The target was a major paralogous domain-containing protein from Fibrobacter.

Target sequence: MNRTFAILALLALSFAINACDSNSEVGTMTDSRDGQTYRTVKIGEQVWMAENLNFKTDSSWCYKDEESNCQKYGRLYSWNAARGACPADWHLPSKAEFETLFRAVGGTQDKENEKKWMGAGTKLKSTSGWESSAKGLAFGLALAMPAHIKSKDGLKNLSDLSISSNGTDDYSFTALPAGIKEVYYNYEGFYAEFWSSTEVNSEFANNAEAYKLHLVSPTKTAVLNGTFKEFGLSVRCVRD

Starting minibinder: SIPDAVIEYLKDPGNVAKLIAEHALQPKESRERIVRFIRAILREHRANSDNKEDFALLLRVYRDLQWIDLVAQEDEDA

Modelled complex:
């Protein structure tokens, strides 16, 4: 009886020790070019910056040209700026490296739309800063709801769509809804978009586009799709 | 260039909402075809500073249509 209890206690302690060790995967790095420090996190076999890059380059911007937004979100980069922005020993992740990240957090690729990764988005998104379900419902209503649904039943449907937009951040990736720069700045609180190093190589892309990770407030999916290289997106470096 | 009639249609938020609602009712292949068509127009005109507001309007519509596909596949991993 005492030996059996001692064995069970050791097993329980082993599980507790393993749970505590999950936090040993976090770290920091300092960009020697500007002295800025970033949290880092190991996810699967990759080490990621746990903050958006904020190294100032030509063709990079603070959201709405406000320095406080660079402090909050890091910078938005054109693709050409993003290609060379990561510090030594770090690089702009490829499309494949993002896919490895999604698998590591338990995401699965949609069989009908290979761009969509189910379950990955909520685990990568920060726990705060994403616009609430009420604003997400207003956005979804403008997009998906026919005019005839604006009756009392439509108001009931709005409450049924009321879901939290914040992520669970299970792996400390902490994707912030920094928005983007297109013609104008847009989508703070709604979009997190990150450049990949992978170009879109279709006959119709005409070398104008590169792949990016897209996270959006009202959904749990992660999407890898193309956008125009001159747009401003966030950068998350991954270690060599 | 982007036709004036298309731009005038899209400047009305009610028309945009109607377009988006009708798009949501289309089969997946039809939706993808429309999104690819609009993306091609955007690609053609992305450097044209003379039509910046028209480009931004069409880009917003493109984003809204694209978002329908993303939202339609909500919360599958509760």
């Amino acid at each position: 009886m005492n030996r059996t209890f001692a064995i069970l206690a050791l097993l329980a302690l082993s599980f507790a020790i393993n749970a505590c060790d999950s936090n040993s995967e976090v770290g920091t790095m300092t960009d020697s070019r500007d002295g800025q420090t970033y949290r880092t996190v190991k996810i699967g076999e990759q080490v990621w910056m746990a903050e958006n890059l904020n190294f100032k380059t030509d063709s990079s911007w603070c959201y709405k040209d406000e320095e406080s937004n660079c402090q909050k979100y890091g910078r938005l980069y054109s693709w050409n700026a993003a290609r060379g922005a990561c510090p030594a020993d770090w690089h702009l992740p490829s499309k494949a490296e993002f896919e490895t990240l999604f698998r590591a957090v338990g995401g699965t690729q949609d069989k009908e739309n290979e761009k969509k990764w189910m379950g990955a988005g909520t685990k990568l998104k920060s726990t705060s800063g994403w616009e609430s379900s009420a604003k997400g419902l207003a956005f979804g209503l403008a997009l998906a709801m026919p005019a005839h649904i604006k009756s009392k039943d439509g108001l009931k449907n709005l409450s049924d769509l009321s879901i939290s937009s914040n992520g669970t951040d299970d792996y400390s990736f902490t994707a912030l809804p920094a928005g983007i720069k297109e013609v104008y700045y847009n989508y703070e609180g709604f979009y997190a978009e990150f450049w990949s190093s992978t170009e879109v190589n279709s006959e119709f892309a005409n070398n104008a586009e590169a792949y990016k990770l897209h996270l959006v407030s009202p959904t749990k999916t992660a999407v890898l799709n193309g956008t125009f290289k001159e747009f401003g997106l966030s950068v998350r470096c991954v270690r060599d | 260039s982007i036709p004036d009639a298309v731009i005038e249609y899209l400047k009305d938020p009610g028309n945009v909402a109607k377009l988006i609602a009708e798009h949501a009712l289309q089969p997946k292949e039809s939706r993808e075809r429309i999104v690819r068509f609009i993306r091609a127009i955007l690609r053609e005109h992305r450097a044209n500073s003379d039509n910046k507001e028209d480009f931004a309007l069409l880009l917003r519509v493109y984003r809204d249509l694209q978002w329908i596909d993303l939202v339609a596949q909500e919360d599958e991993d509760a």

Nothing was measured at the bench; every structure and effect on binding was a computed prediction.

## Step 1: Arg63→Phe + Glu76→Ser

In the binder's fourth helix, Arg63 formed salt bridges with target Glu182 and Glu193 and rested against Tyr191, near Lys212. Binder Glu76 grazed target Met118. After both changes, the binder was predicted to hold on more loosely than the baseline, here the starting design. It could not be placed reliably, perhaps because phenylalanine offered the glutamates no polar partner.

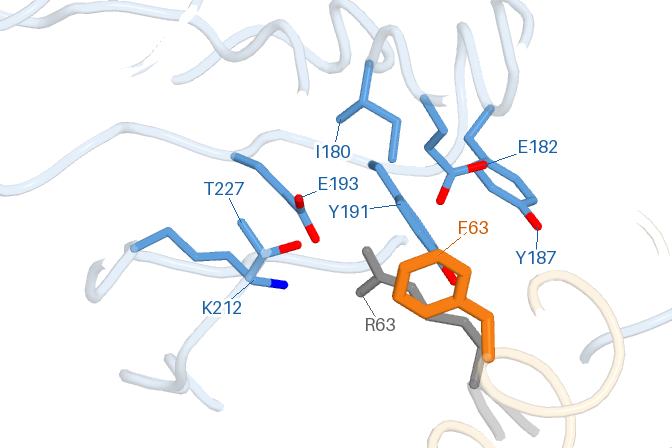
Arg63→Phe near target Glu182 and Glu193, with the old side chain gray, the new one orange and target residues blue. Here and below, any dashes link polar atoms that lie close in one sampled model; a bond that most other predictions lack is treated as absent in the text.

## Step 2: Ile20→Trp + Arg46→Pro

Ile20, in the binder's second helix, brushed target Leu143. Arg46, in its third, lay against target Ala208 and Phe228 and paired with Glu230. The computed effect on binding was strongly negative, and no dependable pose emerged. Proline may have distorted the helix, or tryptophan may have been too bulky.

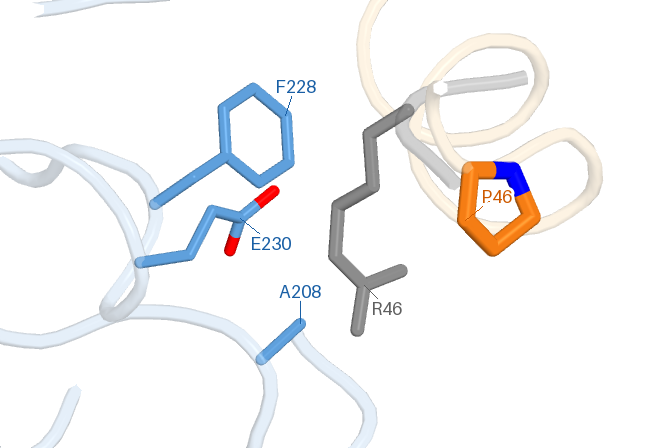
Arg46→Pro beside target Ala208, Phe228 and Glu230.

## Step 3: Arg63→Met

The arginine bridging target Glu182 and Glu193 was changed alone. The predicted verdict was highly detrimental, with no trustworthy placement. Methionine is long and flexible but uncharged, suggesting that length could not replace polar bonds in this acidic patch.

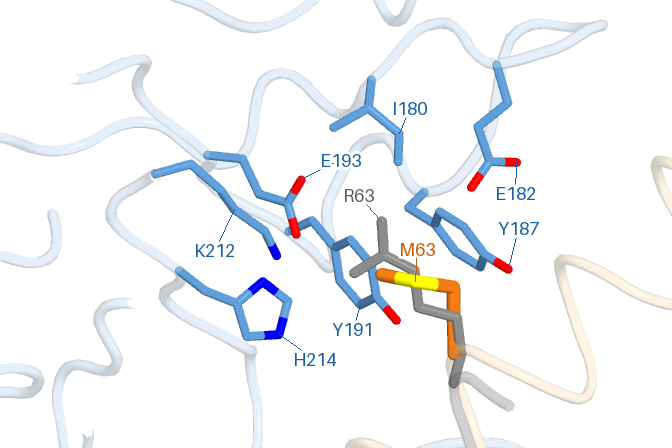
Arg63→Met among target Glu182, Tyr191 and Glu193.

## Step 4: Ile68→Glu + Asp77→Ser

On the binder's fourth helix, Ile68 skimmed target Leu143, while Asp77 had no lasting contact. Carrying both changes, the design was expected to bind far more weakly than the baseline. Its pose was uncertain; a charge beside a hydrophobic patch may have been costly, though the sparse original contacts explained little.

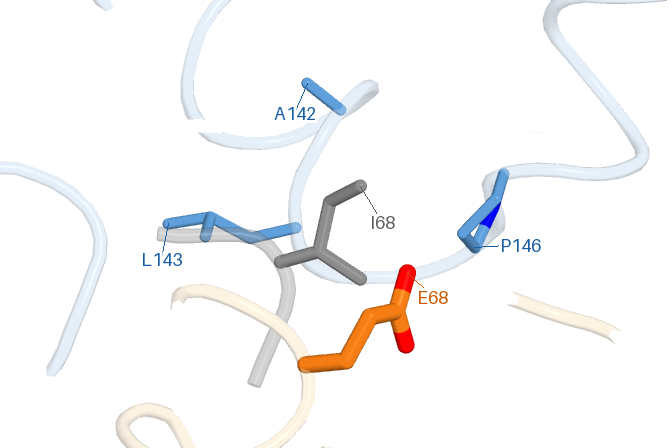
Ile68→Glu near target Ala142, Leu143 and Pro146.

## Step 5: Leu59→Ala

Leu59, on the same binder helix, nestled against target Glu182 and Phe231. The modelled complex bearing alanine was much looser than the baseline's. No clear pose was found, plausibly because a methyl group could not fill the space leucine left.

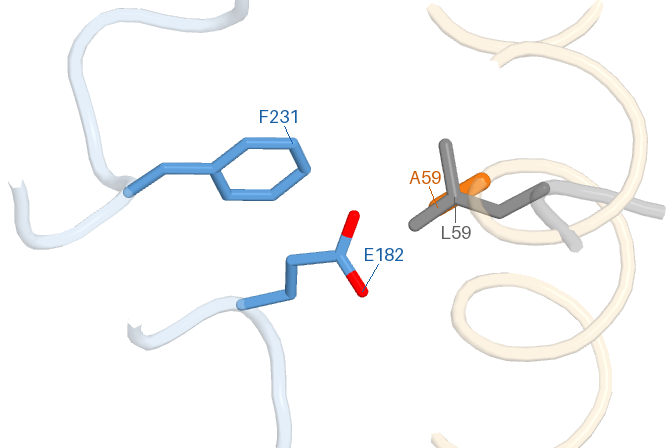
Leu59→Ala beside target Glu182 and Phe231.

## Step 6: Ile20→Asn + Arg63→Tyr

Binder Ile20 lightly touched target Leu143, and binder Arg63 engaged the two target glutamates. After these changes, the predicted hold was far looser than the baseline's. Without a reliable pose, the cost of making position 20 polar could not be separated from that of losing the salt bridges.

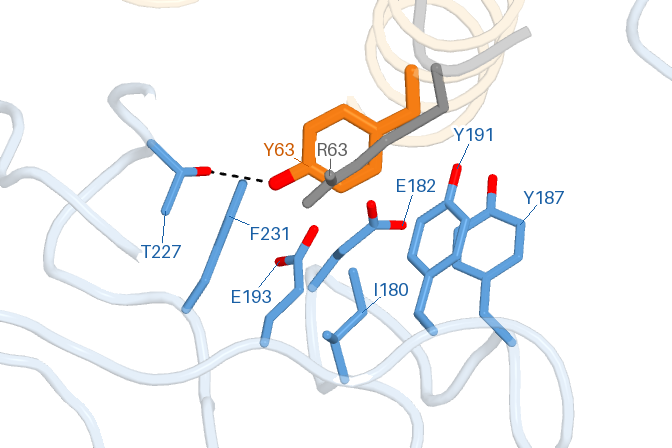
Arg63→Tyr among target Glu182, Tyr191 and Glu193.

## Step 7: Arg46→Lys + Ala56→Gly

Binder Arg46 contacted target Ala208, Phe228 and Glu230, while Ala56, in the fourth helix, sat against target Val183 and Tyr184. The predicted effect on binding was neutral, and the baseline stayed. In a shifted pose, lysine kept the Phe228 contact and Glu230 salt bridge, whereas glycine only grazed Val183. Either positive side chain apparently served at position 46.

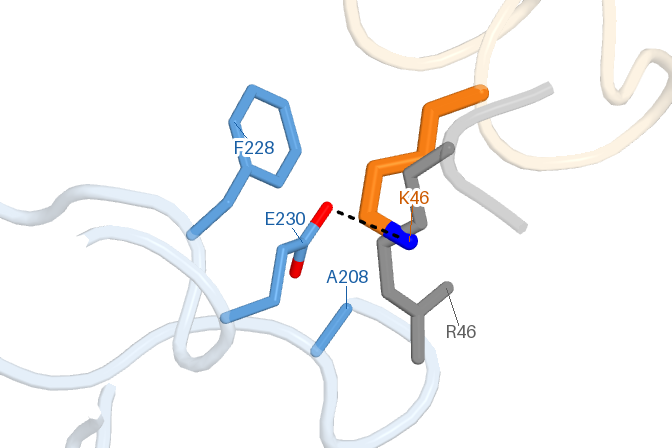
Arg46→Lys beside target Ala208, Phe228 and Glu230.

## Step 8: Arg39→Tyr + Trp67→Thr

Arg39, in the binder's third helix, paired with target Glu209 and hydrogen-bonded to the Gly226 backbone. Trp67, in its fourth, covered target Phe139, Leu143, Val216 and Pro218. The computed verdict was highly beneficial, and this variant became the baseline.

Tyrosine hydrogen-bonded to both of arginine's partners and added packing against target Phe228, while threonine retained Phe139 and Pro218. The binder shifted, its Lys28 gaining salt bridges to target Asp110 and Glu112, and its Glu32 to target Lys116. The added ring, the reduced bulk at 67, or both may have allowed a better fit.

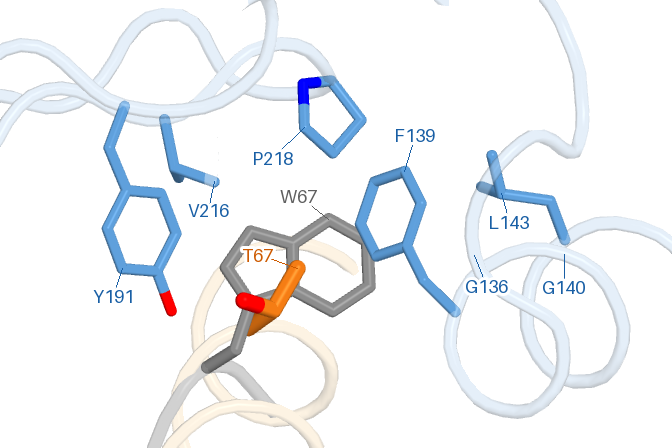
Trp67→Thr near target Phe139, Leu143, Val216 and Pro218.

## Step 9: Leu70→Phe + Glu74→Ile

Late in the binder's fourth helix, Leu70 lay against target Lys116, Thr219 and Val223. Binder Glu74 touched target Thr219 and hydrogen-bonded to Lys220 and Thr221. With both changes, the design was predicted to be a much weaker binder than the baseline. Phenylalanine met target His214, Val216 and Val223, while isoleucine kept only Thr219. Lost hydrogen bonds were a likely cause, though the larger ring may have contributed.

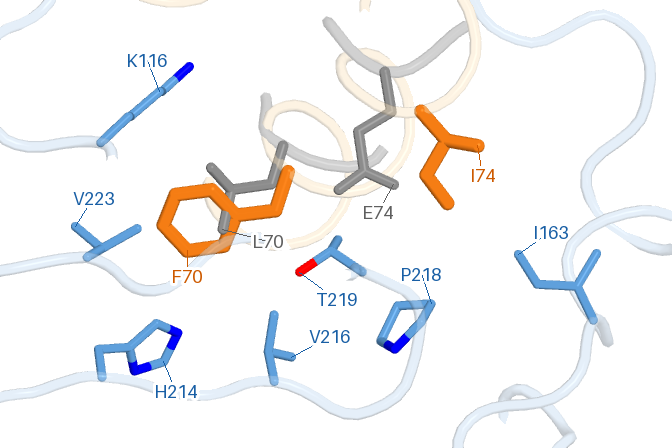
Leu70→Phe + Glu74→Ile near target His214, Thr219 and Val223.

## Step 10: Tyr39→Ser + Arg63→Val

Binder Tyr39 engaged target Glu209, Gly226 and Phe228; binder Arg63 now leaned on target Tyr187 and Tyr191 while bridging the glutamates. The resulting complex was computed to be far looser than the baseline's, with no settled pose. Both replacements were probably too short to reach those partners.

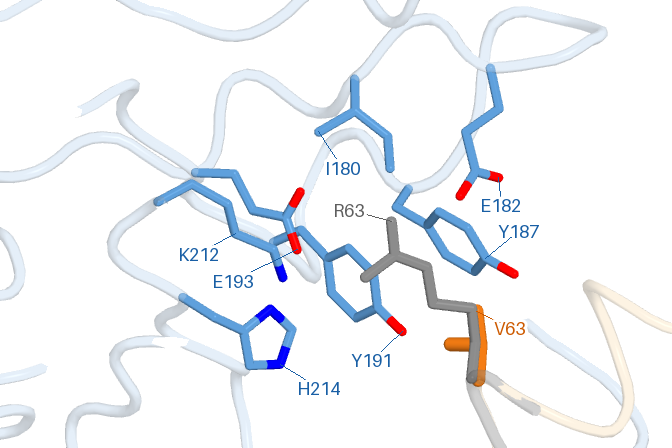
Arg63→Val laid onto the earlier design's pose, near target Glu182, Tyr187 and Glu193.

## Step 11: Glu53→Ile + Arg63→Lys

Glu53, in the binder's fourth helix, touched and hydrogen-bonded to target Tyr184, while binder Arg63 occupied the acidic patch. After both changes, the binder was expected to grip far more loosely than the baseline, and its placement was unresolved. Lysine may have poorly mimicked arginine's broad, flat tip, or the Tyr184 bond may have mattered.

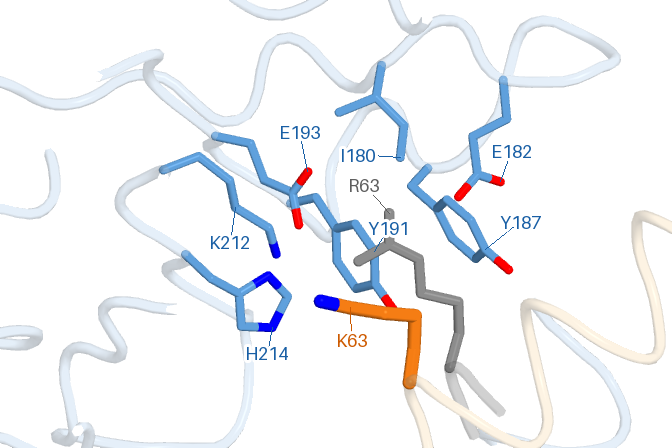
Arg63→Lys laid onto the earlier design's pose, near target Glu182, Tyr191 and Glu193.

## Step 12: Arg60→Glu + Arg63→Tyr

Binder Arg60 just reached target Tyr187, a helical turn from binder Arg63 and its salt bridges. The modelled effect on binding was neutral, so neither change was kept. Glu60 remained marginal, but Tyr63 hydrogen-bonded to target Glu193 and fitted against Ile180, Tyr187, Tyr191 and His214. This plausibly offset the lost salt bridges. The same tyrosine had fared differently in step 6, with another baseline and companion change.

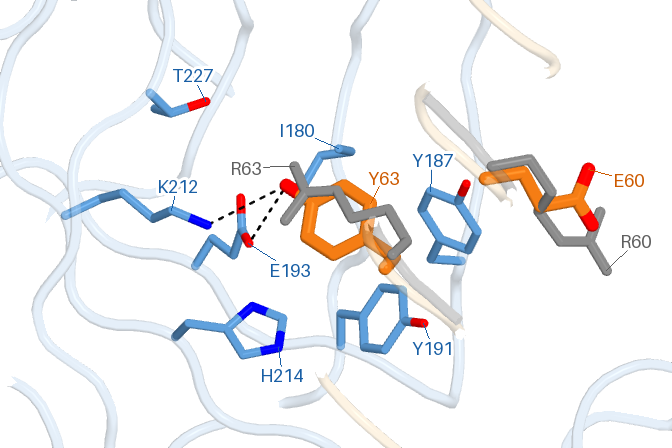
Arg60→Glu + Arg63→Tyr among target Tyr187, Tyr191, Glu193 and His214.

## Step 13: Leu70→Asp

This change replaced the leucine resting on target Lys116, Thr219 and Val223. The prediction judged it severely detrimental. Aspartate gained a salt bridge to Lys116, but the pose moved, and binder Glu32 and Gln73 lost their bonds to that lysine. The new charge pair apparently could not repay the lost packing and displaced partners.

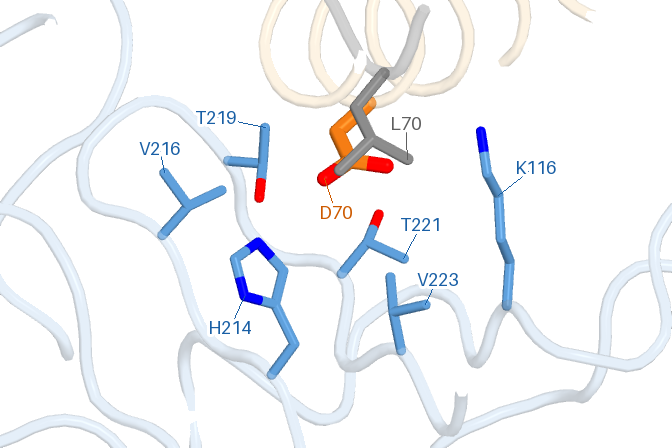
Leu70→Asp near target Lys116, Thr219 and Val223.

## Step 14: Gln66→Val

Gln66, midway along the binder's fourth helix, made glancing contact with target His214 and Asn225. Carrying valine, the design was predicted to bind much like the baseline, which was retained. Valine made no persistent contact, suggesting that glutamine had contributed little.

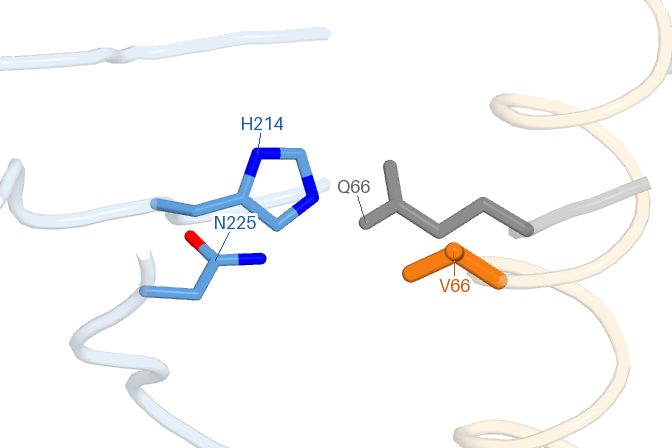
Gln66→Val beside target His214 and Asn225.

## Step 15: Ile20→Leu + Gln66→Glu

In this baseline, binder Ile20 rested on target Ala138 and Ala142, and binder Gln66 brushed target His214 and Asn225. The complex bearing both changes was predicted to be tighter, and they were carried forward. Glu66 hydrogen-bonded to target Asn225, Leu20 had no stable contact, and a shift brought binder Ile68 against target Leu141. The new bond or the repositioning may have helped, but neither change was tested alone.

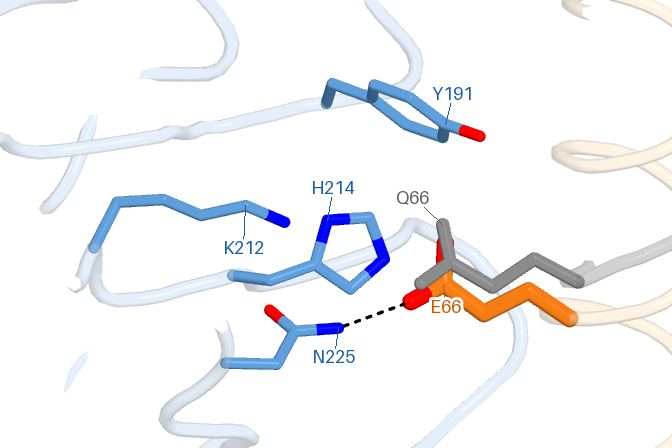
Gln66→Glu near target Lys212, His214 and Asn225.

## Step 16: Leu42→Ala

Leu42, in the binder's third helix, pressed against target Phe228. After the change, the binder was predicted to hold on more tightly than the baseline, and alanine was kept. It scarcely reached Phe228, but binder Phe55 gained contact with target Phe231, and binder Tyr62 hydrogen-bonded to target Asn225. Removing bulk may have let these residues settle closer.

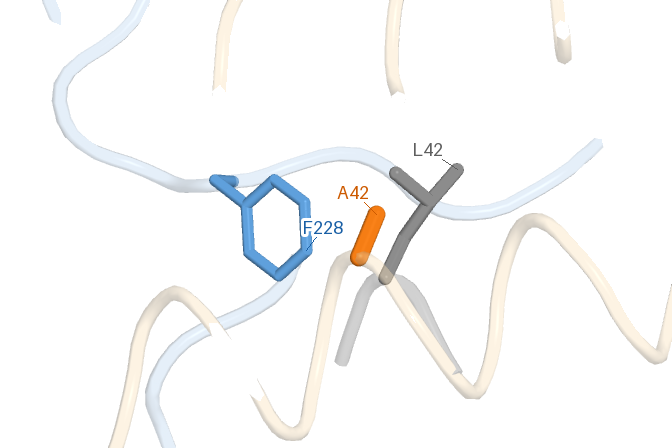
Leu42→Ala beside target Phe228.

## The resulting design

The best design carried Ile20→Leu + Arg39→Tyr + Leu42→Ala + Gln66→Glu + Trp67→Thr. It had a confidently modelled interface and was predicted to bind far better than the start.

Final sequence: SIPDAVIEYLKDPGNVAKLLAEHALQPKESRERIVRFIYAIAREHRANSDNKEDFALLLRVYRDLETIDLVAQEDEDA

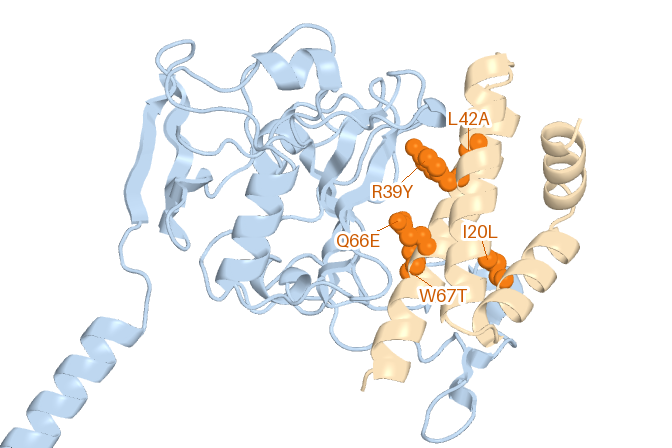
The final complex, with the target pale blue, the binder pale orange and side chains that differ from the start as orange spheres.

## What this target wants

The predictions favored an interface carried by the binder's third and fourth helices. Single changes gave the clearest evidence: leucines at 59 and 70 for hydrophobic packing, arginine at 63 facing target Glu182 and Glu193, and a small residue at 42. Tyrosine, which also bonded to Glu193, was tolerated at 63 in one setting.

Paired changes supported, less directly, tyrosine at 39 with threonine at 67, and glutamate at 66 with leucine at 20. They were also consistent with keeping a positive charge at 46 and hydrogen-bonding glutamates at 53 and 74.

The predictions argued against shrinking Leu59 to alanine, making Leu70 acidic or putting a nonpolar side chain at 63. Proline at 46 and a charge at 68 were also suspect, though each was tried only alongside another change.